# Editing a nanobody against a dust mite fatty acid-binding protein

A tryptophan on one of the target's strands offers a broad aromatic face, and hydrophobic side chains from the starting binder gather around it. The target is a fatty acid-binding protein-like molecule from Dermatophagoides, and the binder is a 125-residue nanobody. All structures and binding effects here are computed, not measured, and may be mistaken.

Target sequence: MWFSNLIDIENWKRRMVTITESNDSNQQQQQSKNDEQQQQNFEQHVVPDKFYGRYRLTTSDNFDAFLREIGVGFLARKLANLTRPHLEIVKEPNGYIAMKVEAPHKTLVNRFRINEYFNETRMDGKVCKSIVEFIPPNKFIQMQWDNGLEIKYIREFVDNKINVKSICNNIQSFRVYTRVE

Starting nanobody: QVQLVESGGGSVQAGGSLRLSCAASGKTSSIKIMGWFRQAPGKEREGVAALWPILRITYYADSVKGRFTVSLDNAKNTVYLQMNSLKPEDTALYYCAARRSAIILDSIFDGYDYWGQGTQVTVSA

Structure prediction before any mutation:
């Protein structure tokens, strides 16, 4: 099957739970295994170990306008603007990365593998379809879709900081997380 | 290792219709975006339409919007370009292409990894 999982956006989360199994219906098995290895090599860009760790939000610009553009409600935006969360990036087995956002009122964890679609839960509780790619030497670029709305995050690791540009339509936000030891 | 084979080209009078097909084989699960491109004699190759197969999202160049439609037959690993209300300026060699990245930096029509050989479309006045 060319596209192993037919998904509309609203039904995707249930299929993602079942997709962790291999999709293997086209069986030149040895060719399929070789092709999978080549795809895995493409998808398995190694994220430098130095990027994993714990960071604190230290700069935030135009974030309320961005949150409004992506449909975050008024009260949730007010809370977000008052909060300086921690971001922890954790290396997990089998190529998973966990991004943990810790705020005084809520801790949220999203787990993903590079180049693999996943359901991402936002701090406002909304579930979106996302994919993250690593662009060597130091960038994660994330595409996120919410009922046809296209959202992009560019995370650039420079020294002890993560520079985050958040983009939706013509609205951009810039935030900086600084490593805490 | 994805192979793309276009078919369905030919000659048609202005106002007519053609349907192009792009059959994909190999490791098609690696593909995030499919695209249709065209190149007229003496011109640069240009993007025509694009499709995210899993998300079912489509894009069209302004010059073909409303006249061309992209669709997917997932069971056959085939993407179609339905071309209606054809004009002589649609005359070109049409290419199917595929890319492994879902990330769009500048244009949906950049960064394609695999290309077909092309199929000729000729629209006479």
């Amino acid at each position: 099957m060319w596209f192993s999982n037919l998904i509309d956006i609203e039904n995707w989360k249930r299929r993602m739970v079942t997709i962790t199994e291999s999709n293997d219906s086209n069986q030149q098995q040895q060719q399929s295994k070789n092709d999978e290895q080549q795809q895995q090599n493409f998808e398995q860009h190694v994220v430098p170990d130095k990027f994993y760790g714990r960071y604190r939000l230290t700069t935030s610009d135009n974030f309320d306008a961005f949150l409004r553009e992506i449909g975050v409600g008024f009260l949730a935006r007010k809370l977000a603007n008052l909060t300086r969360p921690h971001l922890e990036i954790v290396k997990e087995p089998n190529g998973y990365i966990a991004m943990k956002v810790e705020a005084p009122h809520k801790t949220l964890v999203n787990r993903f593998r590079i180049n693999e679609y996943f359901n991402e839960t936002r701090m406002d509780g909304k579930v979106c379809k996302s994919i993250v790619e690593f662009i060597p030497p130091n960038k994660f670029i994330q595409m996120q879709w919410d009922n046809g709305l296209e959202i992009k995050y560019i995370r650039e690791f420079v020294d002890n900081k993560i520079n985050v540009k958040s983009i939706c339509n013509n609205i951009q936000s810039f935030r900086v997380y600084t490593r805490v030891e | 290792q994805v192979q793309l084979v276009e078919s369905g080209g030919g000659s048609v009078q202005a106002g007519g219709s053609l349907r192009l097909s792009c059959a994909a084989s190999g490791k098609t699960s690696s593909i995030k975006i499919m695209g249709w491109f065209r190149q007229a004699p003496g011109k640069e190759r240009e993007g025509v339409a694009a499709l995210w197969p899993i998300l079912r999202i489509t894009y069209y160049a302004d010059s073909v919007k409303g006249r061309f439609t992209v669709s997917l037959d997932n069971a056959k690993n085939t993407v179609y370009l339905q071309m209606n209300s054809l004009k002589p300026e649609d005359t070109a060699l049409y290419y199917c292409a595929a890319r492994r990245s879902a990330i769009i930096l500048d244009s949906i029509f950049d960064g394609y990894d695999y290309w077909g050989q092309g199929t000729q479309v000729t629209v006479s006045a």

Numbering runs sequentially along each chain and follows no antibody scheme. The tryptophan is target W145, met by W52, L55 and I57 of the binder's CDR2 loop. CDR3 hydrogen-bonds to target E133 and K152, while CDR1 reaches both a helix and the strands. Each round edits the working design, meaning the best one so far.

## Round 1: I31Y and P53I

Neither binder I31 in CDR1 nor P53 in CDR2 has a steady target contact. Swapping in I31Y and P53I is predicted to leave a far weaker binder, with no reliable placement on the target. A bulkier residue or the loss of proline's rigidity might distort a loop, but the two effects cannot be separated.

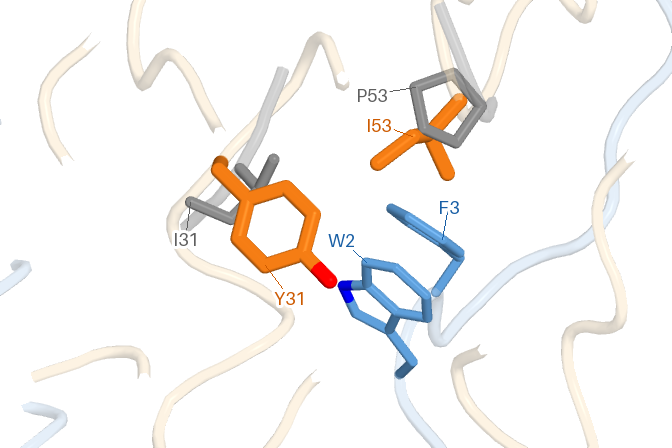
I31Y and P53I near target W2 and F3, with old side chains gray, new ones orange and target residues blue. Here and below, any dashes link polar atoms that lie close in one sampled model; only those that persist from model to model count as bonds in the text.

## Round 2: K27G and M34L

In CDR1, binder K27 rests against target D35 and Q39 on a helix, while M34 has no steady partner. In the calculation, K27G with M34L appears to compromise binding severely, and the pose becomes uncertain. Glycine may loosen the loop as it removes a contact, or leucine may disturb the nanobody's own packing.

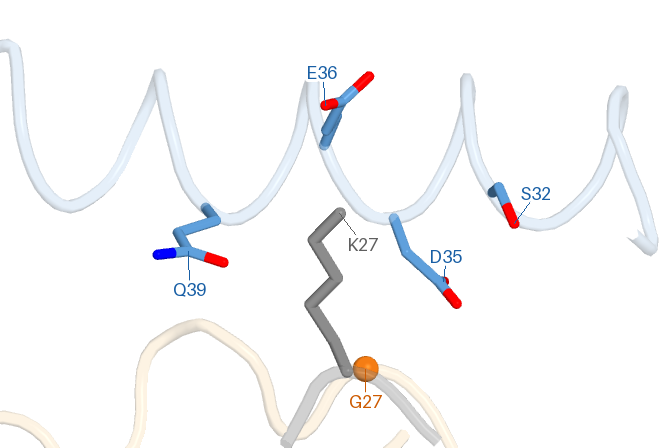
K27G on the earlier pose, beside target D35, E36 and Q39.

## Round 3: S101R

Binder S101 in CDR3 hydrogen-bonds to target E133. Applied to the working design, S101R strongly disfavors predicted binding. No trustworthy pose emerges. Arginine complements glutamate in charge, but it is probably too long for a spot where serine already reaches. The starting sequence remains the working design.

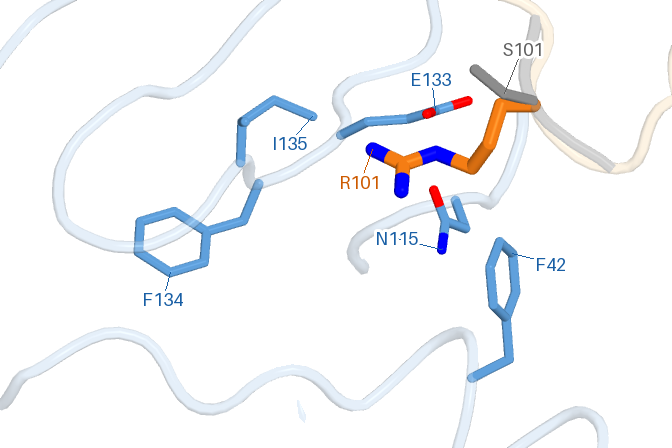
S101R on the earlier pose, near target F42, N115 and E133.

## Round 4: S29R and S30Y

In CDR1, binder S29 only grazes target N23, and S30 does the same to Q39. Together, S29R and S30Y improve modelled binding.

The pose shifts, leaving R29 lightly against target I9 and W12, and Y30 just reaching E43. Such faint contacts do not explain the gain or show which edit matters. Both are carried forward.

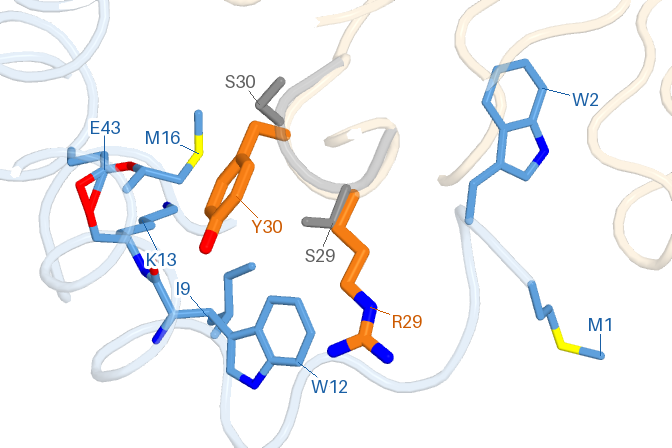
S29R and S30Y in the new pose, with target I9, W12 and E43.

## Round 5: Y30E and I104T

Binder Y30 brushes target E43, and the backbone of I104 in CDR3 hydrogen-bonds to target K152. With Y30E and I104T, computed binding worsens sharply, and the binder cannot be placed with confidence. Glutamate may repel E43, or threonine may supply too little hydrophobic surface in CDR3.

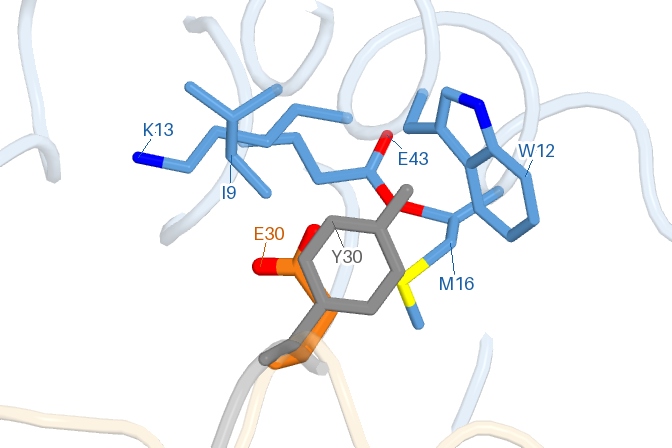
Y30E on the earlier pose, near target W12, K13 and E43.

## Round 6: R29I and I104W

Binder R29 skims target I9 and W12, while I104 has its backbone bond to K152. Here R29I and I104W greatly lower expected binding, leaving no dependable pose. Tryptophan may crowd the CDR3 backbone away from its partner, though the loss of arginine could equally be responsible.

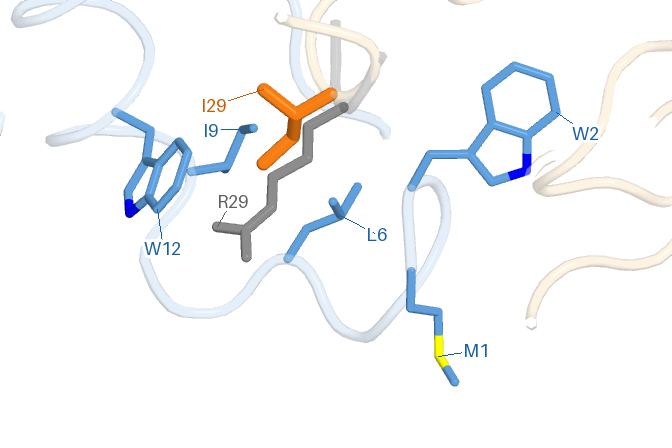
R29I on the earlier pose, near target W2, I9 and W12.

## Round 7: K32V

Binder K32 in CDR1 lies against target Y117 and I131 and hydrogen-bonds to the backbone of N115. Swapping in K32V is expected to give a much weaker binder. Its new contacts are uncertain, but the old ones suggest a reason. Lysine combines a long carbon chain for packing with an amino tip for hydrogen bonding, and valine has neither the reach nor the tip.

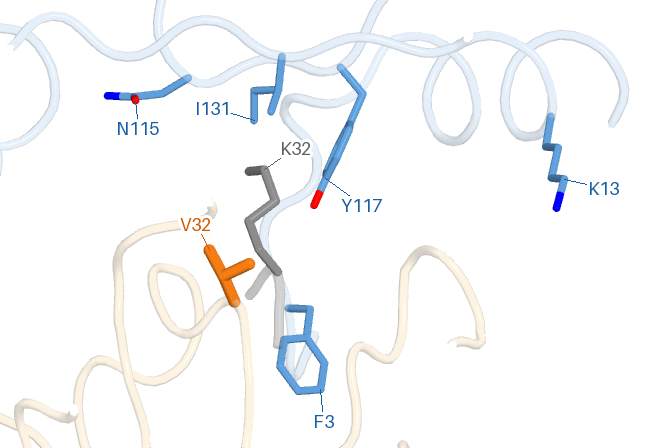
K32V with target N115, Y117 and I131.

## Round 8: K32F and Y114Q

Binder K32 still engages target N115, Y117 and I131, whereas Y114 in CDR3 has no lasting contact. In the model, K32F with Y114Q appears to damage binding badly, and no convincing pose results. Phenylalanine offers bulk but cannot replace lysine's side-chain hydrogen bond. That reading fits the valine result, although Y114Q may contribute.

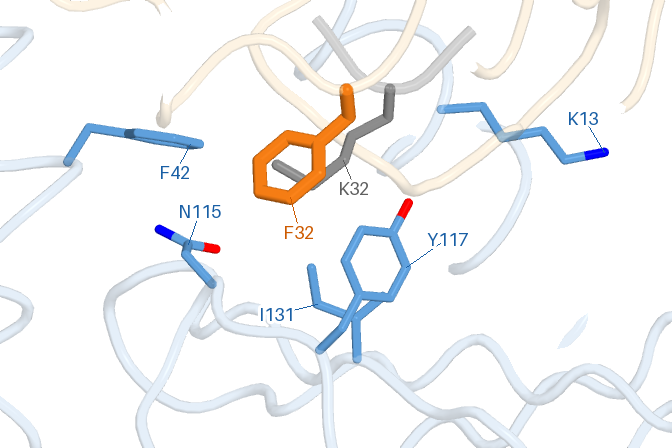
K32F with target F42, N115, Y117 and I131.

## Round 9: W52F

In the current pose, binder W52 in CDR2 makes only glancing contact with target Y117 and W145. Applied to the working design, W52F favors predicted binding.

The binder shifts, F52 settles against W145, and binder Y59 gains a hydrogen bond to target E150. The smaller ring probably lets CDR2 seat better, so a large side chain need not mean close packing. W52F joins the working design.

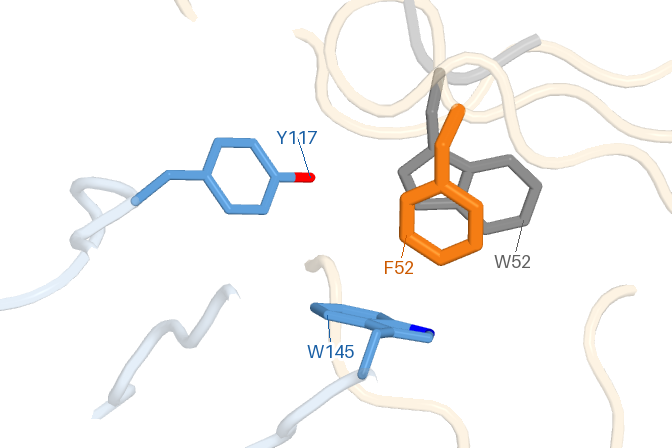
W52F with target Y117 and W145.

## Round 10: K32V and P53L

Binder K32 retains its contacts with target N115, Y117 and I131, and P53 now leans on target F3. Together, K32V and P53L heavily impair modelled binding and leave the pose unresolved. K32V alone is very costly in round 7, so it could account for this result without any effect from P53L.

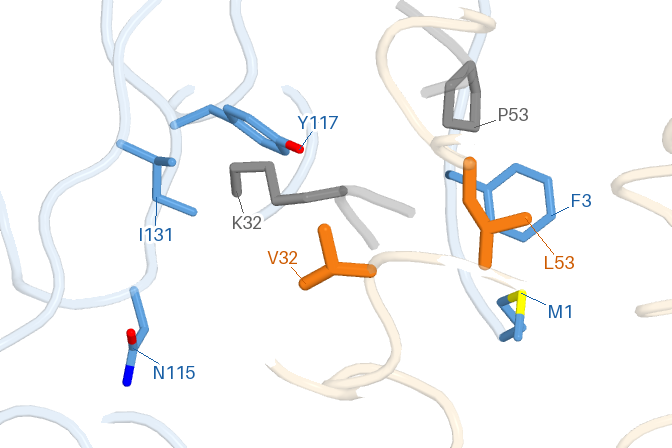
K32V and P53L with target F3, N115, Y117 and I131.

## Round 11: S101N

The hydroxyl of binder S101 still bonds to target E133. With S101N, predicted binding worsens greatly.

In the shifted pose, N101 hardly meets E133, and neighboring A102 loses its backbone hydrogen bond to that glutamate. Binder Y30 also loses its packing against target Q39, although K32 gains packing against N115. Taken with S101R, this suggests that serine's small size lets the loop approach E133 closely.

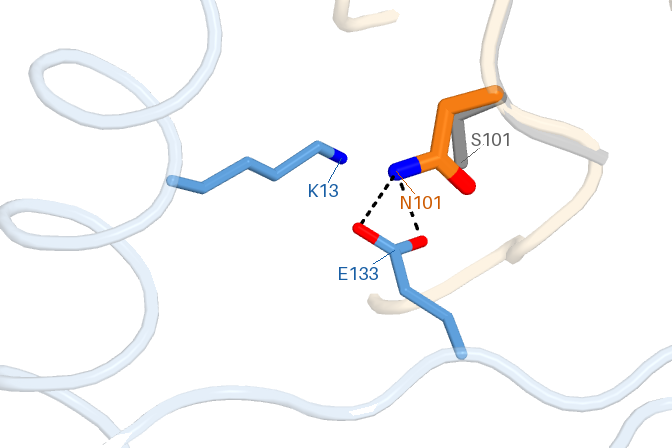
S101N in the new pose, with target K13 and E133.

## Round 12: T28I and R56G

Binder T28 in CDR1 lightly contacts target W2 and F3, while R56 in CDR2 has no steady partner. Here T28I and R56G raise computed binding.

The pose adjusts, and I28 nestles against target M1 and W2, with a backbone hydrogen bond to W2. G56 makes no steady contact. Isoleucine plausibly suits this hydrophobic end of the target, but neither edit is tested alone, so the credit cannot be assigned. Both enter the working design.

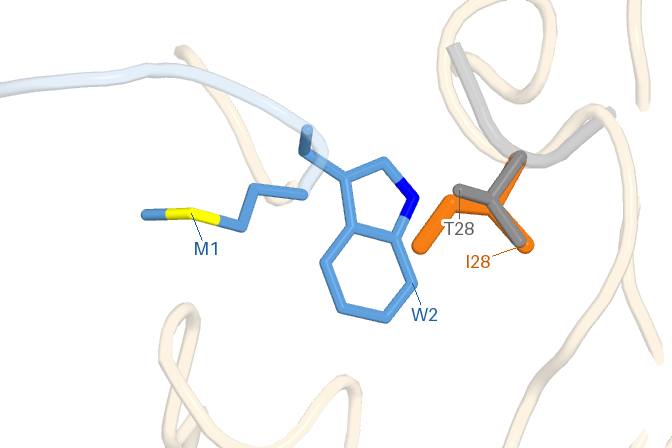
T28I in the new pose, with target M1 and W2.

## Round 13: R100K

Binder R100 in CDR3 lies against target F42 on a helix. Swapping in R100K is predicted to leave about as good a binder.

As the pose moves, K100 just reaches target E133, binder R29 gains a salt bridge to target E36, and binder Y30 loses its packing against E43. The gains and losses may cancel. The working design keeps R100.

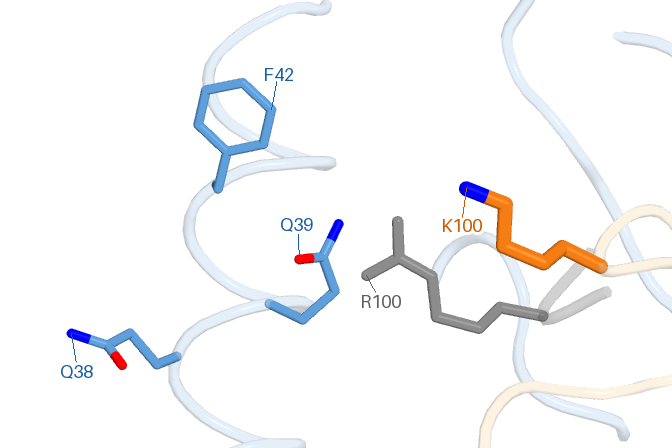
R100K with target Q38, Q39 and F42.

## Round 14: P53L

Binder P53 now sits against target W2. In the prediction, P53L appears to compromise binding.

L53 still meets W2, but the pose shifts and binder Y30 loses its packing against target E43. Proline may hold CDR2 in a shape that suits the wider interface, something hydrophobic contact alone cannot supply.

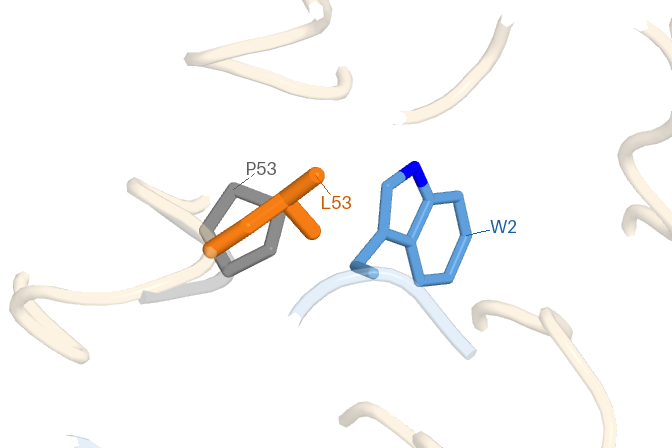
P53L in the new pose, with target W2.

## Round 15: P53I and Y59S

In CDR2, binder P53 contacts target W2, and Y59 hydrogen-bonds to target E150. Applied to the working design, P53I with Y59S disfavors modelled binding.

In the altered pose, I53 rests on target W2 and F3, while S59 has no steady contact. Serine is probably too short to reach E150, and losing proline may add to the cost. Neither edit is kept.

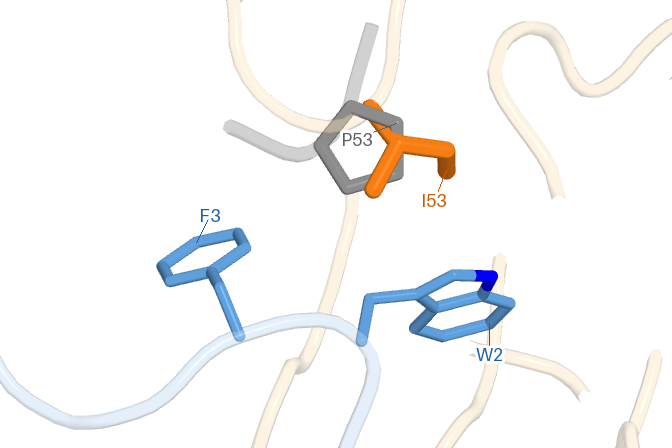
P53I with target W2 and F3.

## The resulting design

The best design comes from round 12 and carries T28I, S29R, S30Y, W52F and R56G. It is predicted to bind far better than the start, and its interface is modelled with confidence.

Final nanobody: QVQLVESGGGSVQAGGSLRLSCAASGKIRYIKIMGWFRQAPGKEREGVAALFPILGITYYADSVKGRFTVSLDNAKNTVYLQMNSLKPEDTALYYCAARRSAIILDSIFDGYDYWGQGTQVTVSA

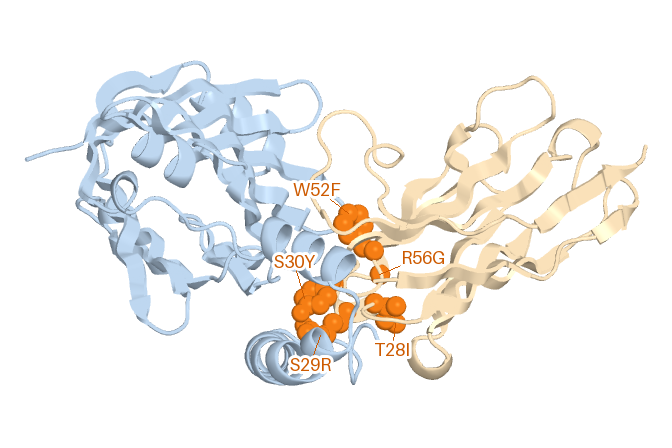
The final complex, with the target pale blue, the binder pale orange and side chains that differ from the start as orange spheres.

## What this target wants from a binder

The predictions favor hydrophobic cover for the target's strands. Binder F52, L55 and I57 surround target W145, with phenylalanine preferred over tryptophan at position 52, while I103 and I104 cover target M143. At the target's N-terminus, W2 is enclosed by binder I28, M34 and P53 and framework residues A24, L72 and V79. Framework N74 and N77 hydrogen-bond to the target backbone there.

They also favor polar side chains of suitable length: a small S101 for target E133, a long K32 for the backbone of target N115, and Y59 reaching target E150. The CDR3 backbone adds bonds to E133 and K152. Along the target helix, binder Y30 meets Q39 and E43 and R100 meets F42, though lysine serves about equally well at position 100.

The predictions argue most clearly against enlarging S101, shortening K32 to valine and replacing P53 with leucine. The losses involving binder K27, R29, Y30, I31, M34, Y59, I104 and Y114 all come from paired edits, so they call for caution without showing that any one of those residues is essential.